Side-chain swaps in an antibody against ribosomal protein bS16

The starting design is an antibody Fv whose loops sit against a largely helical face of its target, bS16, a protein of the bacterial small ribosomal subunit. All structures and binding effects described here are computed, not measured in a laboratory.

Target sequence: MVAMRLARQGTNKRAFFRIVVAEKSFPRNGRTIENVGTYDPLKTDAQVVLKMDRVKFWLEKGAQPTLGVKNLLRKYLK

Starting design: VH: EVQLVESGGGLVQPGGSLRLSCAASGFTFSYFDIHWVRQAPGKGLEWVASILDGFGIKSYADSVKGRFTISADTSKNTAYLQMNSLRAEDTAVYYCARDRDDNPISNNGFEYWGQGTLVTVSS VL: DIQMTQSPSSLSASVGDRVTITCRASQSIGNELAWYQQKPGKAPKLLIYSASTLQSGVPSRFSGSRSGTDFTLTISSLQPEDFATYYCQQIYIDSPEPTFGQGTKVEIK

The two are predicted to dock like this:
Amino acid sequence: MVAMRLARQGTNKRAFFRIVVAEKSFPRNGRTIENVGTYDPLKTDAQVVLKMDRVKFWLEKGAQPTLGVKNLLRKYLK
Amino acid sequence: EVQLVESGGGLVQPGGSLRLSCAASGFTFSYFDIHWVRQAPGKGLEWVASILDGFGIKSYADSVKGRFTISADTSKNTAYLQMNSLRAEDTAVYYCARDRDDNPISNNGFEYWGQGTLVTVSS
Amino acid sequence: DIQMTQSPSSLSASVGDRVTITCRASQSIGNELAWYQQKPGKAPKLLIYSASTLQSGVPSRFSGSRSGTDFTLTISSLQPEDFATYYCQQIYIDSPEPTFGQGTKVEIK
Repeated sequence: MVAMRLARQGTNKRAFFRIVVAEKSFPRNGRTIENVGTYDPLKTDAQVVLKMDRVKFWLEKGAQPTLGVKNLLRKYLK
Repeated sequence: EVQLVESGGGLVQPGGSLRLSCAASGFTFSYFDIHWVRQAPGKGLEWVASILDGFGIKSYADSVKGRFTISADTSKNTAYLQMNSLRAEDTAVYYCARDRDDNPISNNGFEYWGQGTLVTVSS
Repeated sequence: DIQMTQSPSSLSASVGDRVTITCRASQSIGNELAWYQQKPGKAPKLLIYSASTLQSGVPSRFSGSRSGTDFTLTISSLQPEDFATYYCQQIYIDSPEPTFGQGTKVEIK
């Protein structure tokens, strides 16, 4: 089972996130299959950057987005 | 003003089918998850399904997978729940709900709810 | 799958009482928990999000707190309009779906 989830990168004071595809059984901080985007909450422009073809590919393959990923995809649409 | 209005509930026999509608207004439909939450008589709330129409993302509770299908018609600002192979335990009031529109990284619960539509599955 | 265990299932209280309702998450969910109030025949109403933040228009007698995986809803002085059923809901960022607690019915003594 494959999930699409957020992976925290950066420091405690400078949050930065990657949007990753990983096996659901993998440890949260462990191996990932693919990085499909980033979220930088401190940017004023392009806070969410997506590899749209890869996001759509994995969704069609049945990857299950977490609630956090759904929220970021919602922000990207705005 | 954000509004959600459910319709399509009724009495149906076991094994039957029913389609519920959630008509939305006051917001850009494709920008939000729309959720279905049900409540059996005298029981608690159970999340059933959701759709984020802008990405075609659909999610289902295990109890309804393979029997229920969520969909949307963005031109009508309406989400649908197609319920097939209905069972007595599907008897419930079905609510549609929308998330708070606040922080994209923080999950903030369901701010808007419809008034519900009753589905009764009985012989 | 994240389970929310809510307690008590029901309680009886008088107007003016301090009421405490607890939810326990089966794993860490940070502060990503909401509380709802539901009156008979009505849709649920969001009271608290992010464990402790009051939704706009909610009276200050309601408060939420967290200790680890234990979450508490407190009504500091119960009013007649507070007799209802209360639900917690996890909305954890890494969960694929939200889940609700079983509910707590607050009844007049």

Numbering is sequential along each chain. Heavy-chain Phe55 rests on target Met52, Leu73 and Leu77, while heavy-chain Asp99 and Asp101 form salt bridges with target Arg74 and Lys78. The third light-chain loop lies along target Thr66 to Gly68. This design is the first reference, the running best on which swaps are made and judged.

The first design has lysine in place of both heavy-chain Asp33, which grazes target Lys70 and Arg74, and light-chain Tyr92, which grazes target Leu67. Does this make the binder less effective?

Yes, it is predicted to be far less effective. No reliable pose emerges. Added positive charge near a basic surface is a plausible cause, though neither swap is tested alone.

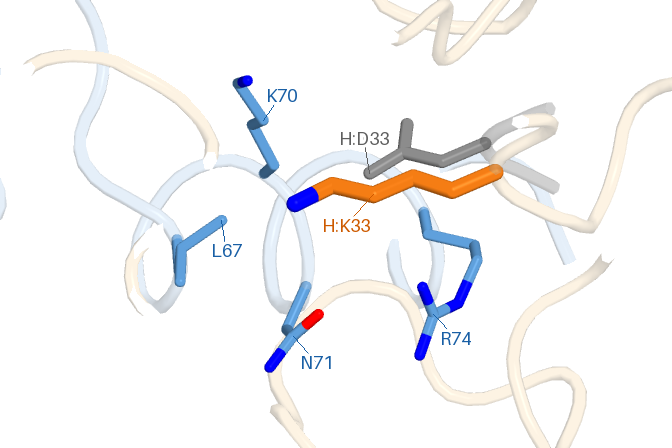
Lysine in place of heavy-chain Asp33, overlaid on the reference pose, with the old side chain gray, the new one orange, and target Leu67, Lys70, Asn71 and Arg74 blue. The close-ups each come from a single predicted structure, whose polar contacts are dashed; the text counts only contacts that most of the models share.

Light-chain Ser95 shares a backbone hydrogen bond with target Leu67. Would a design with tyrosine in its place bind better or worse than the reference?

Neither; predicted binding is about the same, so serine stays. The bond persists, presumably because it needs no particular side chain. Light-chain Tyr92 gains a hydrogen bond to target Arg28, without evident benefit.

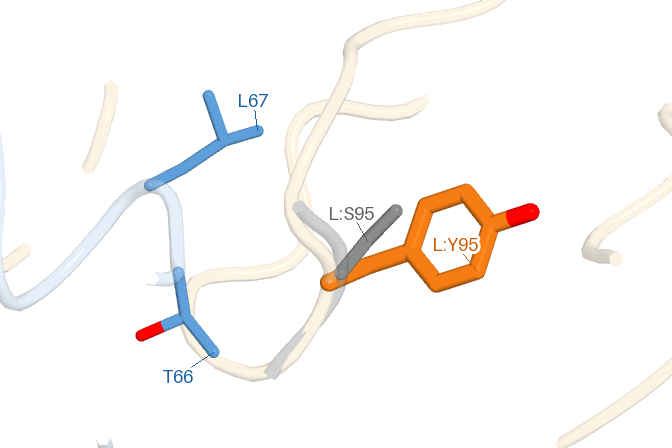
Tyrosine in place of light-chain Ser95, beside target Thr66 and Leu67.

Heavy-chain Ser50 only just reaches target Lys70. How does lysine in its place alter the interaction?

The predicted interaction is greatly diminished. The binder cannot be placed with confidence, perhaps because the new lysine and target Lys70 repel each other.

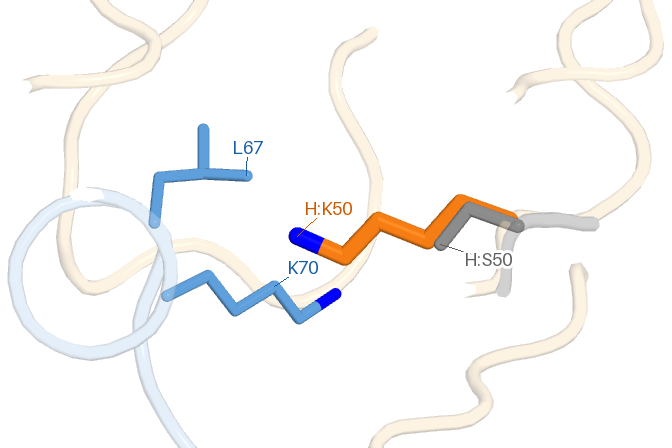
Lysine in place of heavy-chain Ser50, overlaid on the reference pose near target Leu67 and Lys70.

What would you expect from leucine in place of heavy-chain Asp33, which lightly touches target Lys70 and Arg74?

Expect stronger binding, probably; this design becomes the reference. The leucine packs against target Lys70, and heavy-chain Leu52 against target Leu73. Target Lys75 gains a salt bridge from heavy-chain Asp101 and a hydrogen bond from the backbone of heavy-chain Asp102, while light-chain Ile93 loses its backbone bond to target Leu67. Lysine has a long hydrocarbon stem, which leucine likely covers better than aspartate does.

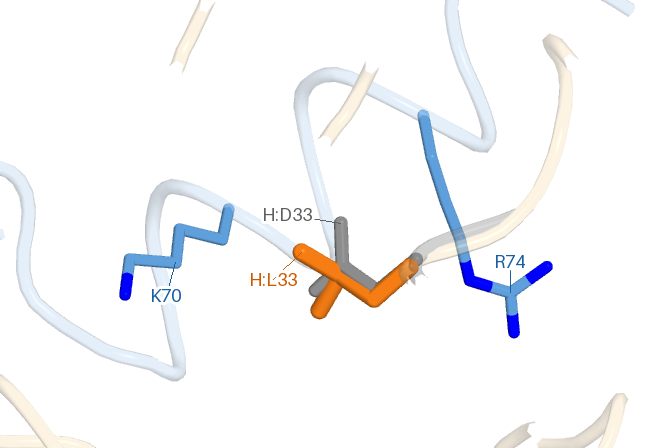
Leucine in place of heavy-chain Asp33, beside target Lys70 and Arg74.

Take tryptophan in place of heavy-chain Ser50, at the edge of target Lys70, and tyrosine in place of heavy-chain Phe55, which lies on target Met52, Leu59, Leu73 and Leu77. Is this an upgrade?

No, it is a large predicted downgrade, with no dependable pose. Tryptophan may be too bulky, or the tyrosine hydroxyl may sit poorly in a nonpolar patch.

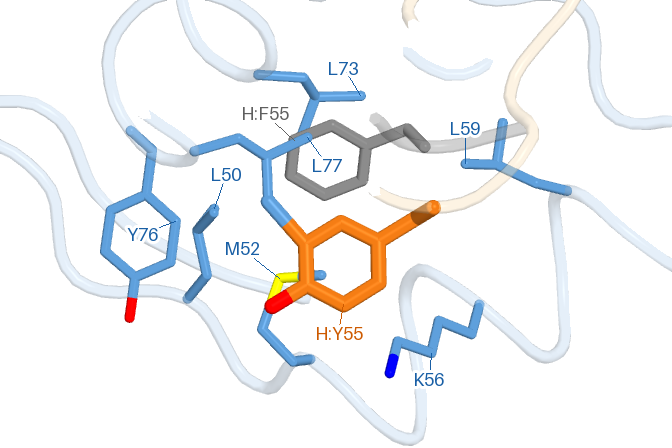
Tyrosine in place of heavy-chain Phe55, among target Met52, Leu59, Leu73 and Leu77.

Heavy-chain Phe32 leans on target Arg74, and light-chain Glu97 brushes target Leu67. Does leucine in place of Phe32, with lysine in place of Glu97, render the binder less effective?

Yes, less effective in the prediction. The leucine scarcely reaches target Arg74, the lysine remains peripheral, and heavy-chain Asp102 loses its bond to target Lys75. Reduced contact with the arginine may be responsible, but so may the charge reversal.

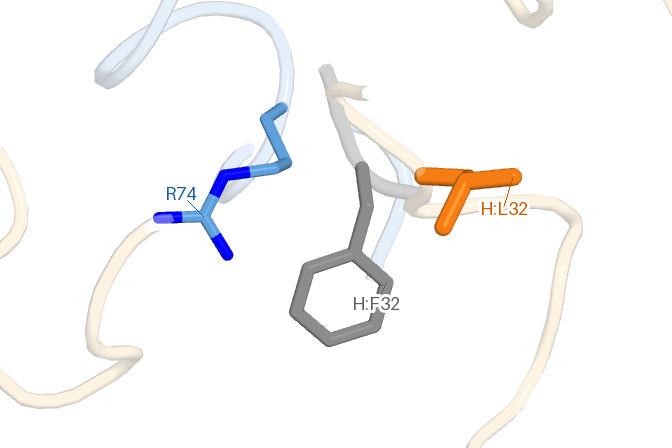
Leucine in place of heavy-chain Phe32, beside target Arg74.

Consider glutamine in place of heavy-chain Ser59, which hydrogen-bonds to target Lys70, and phenylalanine in place of light-chain Ser95, backbone-bonded to target Leu67. Would this design bind better or worse?

Worse than the reference, as modelled. Both bonds survive, and the glutamine adds hydrogen bonds to target Gln64 and the backbone of target Pro65. However, heavy-chain Pro104 loses a backbone bond to target Leu72, and light-chain Pro98 loses its packing against target Leu67. These mixed changes do not clearly explain the result.

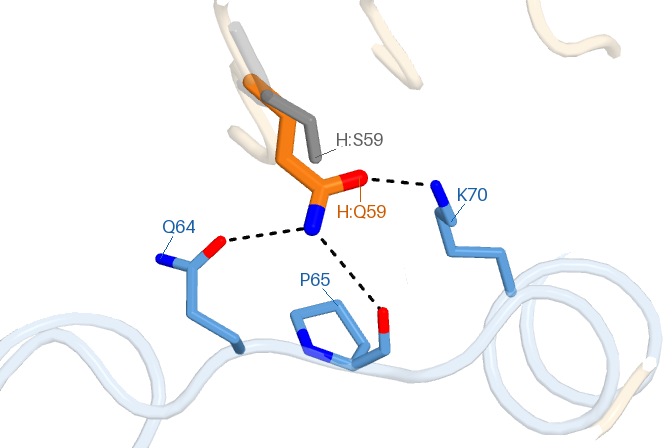
Glutamine in place of heavy-chain Ser59, beside target Gln64, Pro65 and Lys70.

Light-chain Asp94 lies against target Arg28 and forms a salt bridge with it. How does isoleucine in its place alter the interaction?

The computed interaction is sharply diminished, and no trustworthy pose remains. Isoleucine cannot pair with the arginine's charge, which suggests that this salt bridge helps anchor the loop.

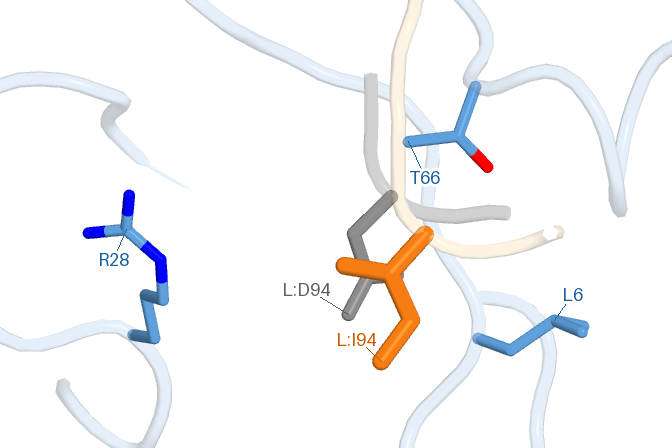
Isoleucine in place of light-chain Asp94, near target Leu6, Arg28 and Thr66.

In the reference, light-chain Tyr92 hydrogen-bonds to target Arg28. What would you expect from arginine in its place?

Expect much weaker binding, most likely. The pose is too uncertain to read, but trading a hydrogen-bond partner of target Arg28 for a like charge plausibly causes repulsion.

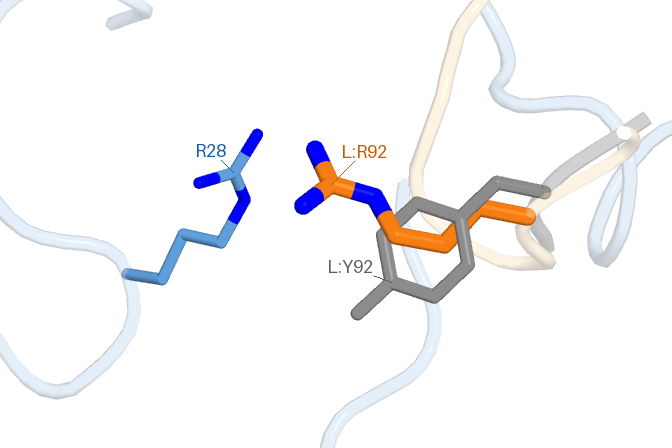
Arginine in place of light-chain Tyr92, near target Arg28.

Heavy-chain Leu52 nestles against target Lys70, Leu73 and Arg74, and heavy-chain Ser59 hydrogen-bonds to that lysine. Is glutamine in place of Leu52, with isoleucine in place of Ser59, an upgrade?

No, the prediction is a steep downgrade, without a convincing placement. One swap makes a nonpolar contact polar and the other removes a hydrogen-bonding hydroxyl; either could do the damage.

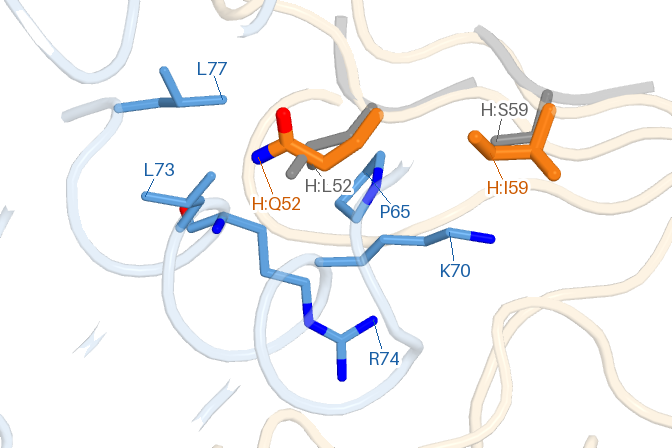
Glutamine in place of heavy-chain Leu52 and isoleucine in place of heavy-chain Ser59, near target Pro65, Lys70, Leu73 and Arg74.

Heavy-chain Leu33 rests on target Lys70, while heavy-chain Asp99 now just skims target Asn71. Does phenylalanine in place of Leu33, with asparagine in place of Asp99, make the binder less effective?

Yes, far less effective by computation, and the pose is unresolved. The ring may crowd the site, or losing a negative charge may be costly beside this basic helix.

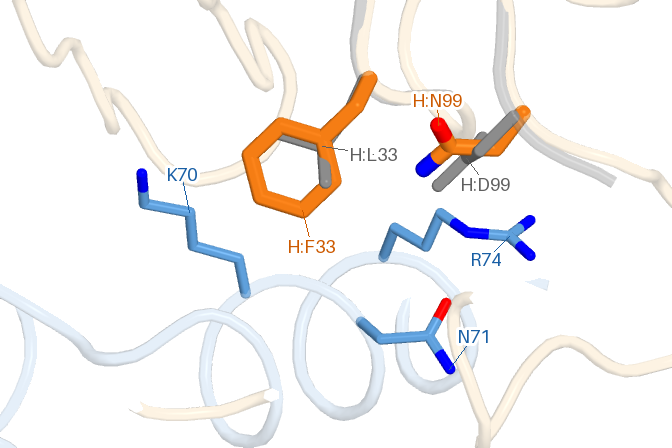
Phenylalanine in place of heavy-chain Leu33 and asparagine in place of heavy-chain Asp99, overlaid on the reference pose near target Lys70, Asn71 and Arg74.

Heavy-chain Asn107 makes glancing contact with target Leu67 and Asn71, as light-chain Ile91 does with target Leu67. Would a design with threonine in place of Asn107 and tyrosine in place of Ile91 bind better or worse?

Better than the reference, by prediction, and both swaps carry forward. Both new residues remain marginal contacts. Heavy-chain Pro104 shifts its packing from target Lys75 to target Tyr39, and heavy-chain Asp102 loses its bond to that lysine. The contacts leave the gain unexplained.

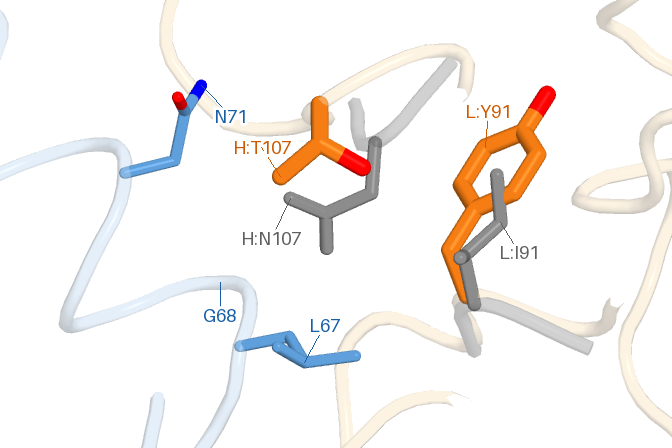
Threonine in place of heavy-chain Asn107 and tyrosine in place of light-chain Ile91, near target Leu67, Gly68 and Asn71.

Heavy-chain Ile57 sits on target Leu59 and Pro65, and heavy-chain Asp102 grazes target Lys75. How does leucine in place of Ile57, with asparagine in place of Asp102, alter the interaction?

The modelled interaction is greatly diminished. The leucine keeps target Pro65 but loses target Leu59, the asparagine stays peripheral, and heavy-chain Asp101 loses a salt bridge to target Arg74. Altered shape, reduced negative charge or both could account for this.

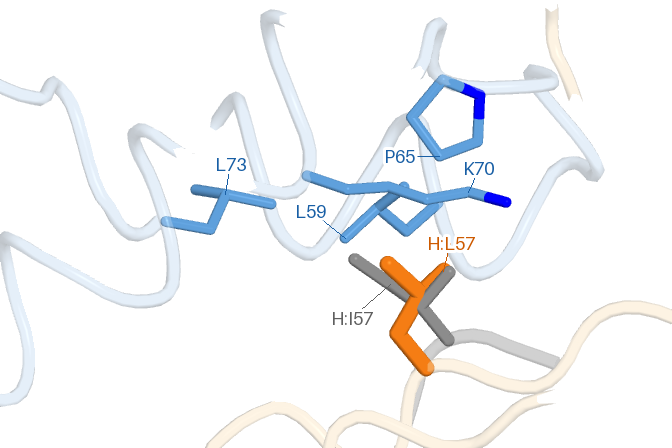
Leucine in place of heavy-chain Ile57, among target Leu59, Pro65, Lys70 and Leu73.

What would you expect from aspartate in place of heavy-chain Phe32, which leans on target Arg74, together with methionine in place of heavy-chain Ser50, which brushes target Lys70?

Expect stronger binding, probably; this design becomes the reference. The aspartate stays against target Arg74 and forms salt bridges with it and target Lys78, while the methionine lies along target Lys70. Neighbouring packing increases, although heavy-chain Asp101 loses its bridge to target Lys75. Charge pairing and a flexible, uncharged cover for the lysine may both help, but their shares cannot be separated.

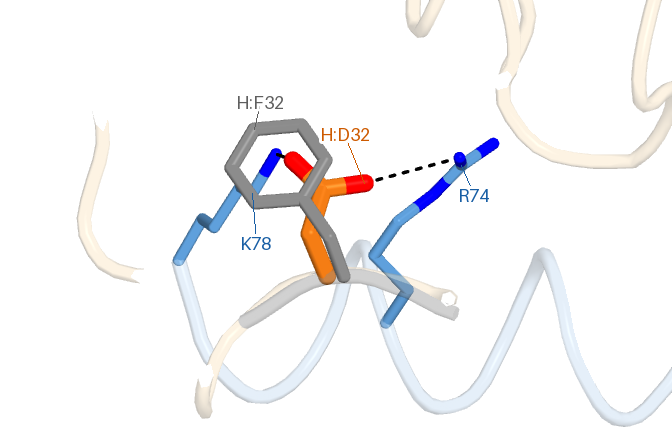
Aspartate in place of heavy-chain Phe32, beside target Arg74 and Lys78.

Heavy-chain Leu52 now contacts target Leu73, Arg74 and Leu77, and heavy-chain Gly54 just reaches target Leu77. Is lysine in place of Leu52, with aspartate in place of Gly54, an upgrade?

No, it is a severe predicted downgrade, with no credible pose. Charges beside the target's leucines are probably unfavourable, and replacing glycine may also strain the loop.

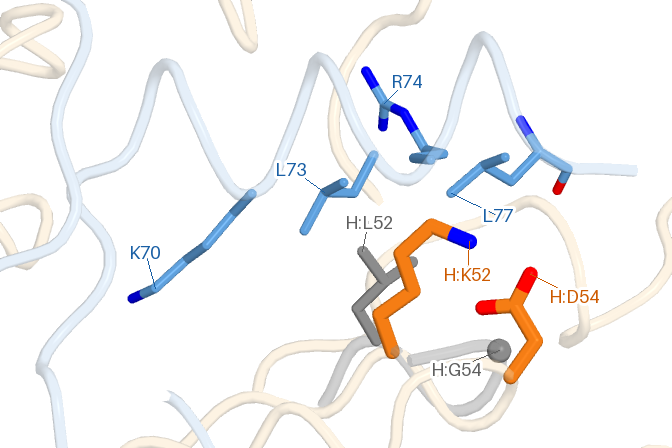
Lysine in place of heavy-chain Leu52 and aspartate in place of heavy-chain Gly54, near target Lys70, Leu73, Arg74 and Leu77.

The best design overall carries heavy-chain Asp32, Leu33, Met50 and Thr107 with light-chain Tyr91. It is predicted to bind far better than the start, through a confidently modelled interface.

Final design: VH: EVQLVESGGGLVQPGGSLRLSCAASGFTFSYDLIHWVRQAPGKGLEWVAMILDGFGIKSYADSVKGRFTISADTSKNTAYLQMNSLRAEDTAVYYCARDRDDNPISTNGFEYWGQGTLVTVSS VL: DIQMTQSPSSLSASVGDRVTITCRASQSIGNELAWYQQKPGKAPKLLIYSASTLQSGVPSRFSGSRSGTDFTLTISSLQPEDFATYYCQQYYIDSPEPTFGQGTKVEIK

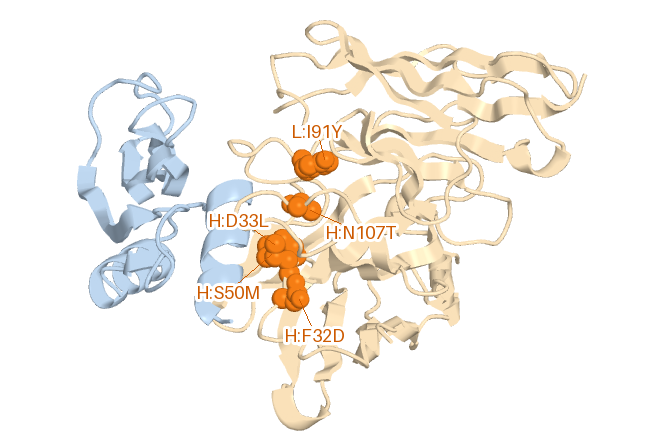
The final complex, with the target pale blue, the binder pale orange and the side chains that differ from the start as orange spheres.

The predictions favor a binder that meets this target's positive charges with acids and covers its hydrocarbon surfaces with nonpolar side chains. Heavy-chain aspartates 32, 99 and 101 pair with the target's Arg74 and Lys78 patch, and light-chain Asp94 with target Arg28. Heavy-chain Leu33 and Met50 cover target Lys70 while heavy-chain Ser59 hydrogen-bonds to it. Heavy-chain Leu52, Phe55, Ile57 and Ile105 supply nonpolar packing, and light-chain positions 93 and 95 bond through their backbones.

Single swaps most directly support leucine at heavy-chain 33 and aspartate at light-chain 94, and argue against positive charge at heavy-chain 50 or light-chain 92. Paired swaps suggest, less firmly, avoiding large rings at heavy-chain 33 and 50, polar groups at heavy-chain 52 and 55, and the loss of acids from the third heavy-chain loop.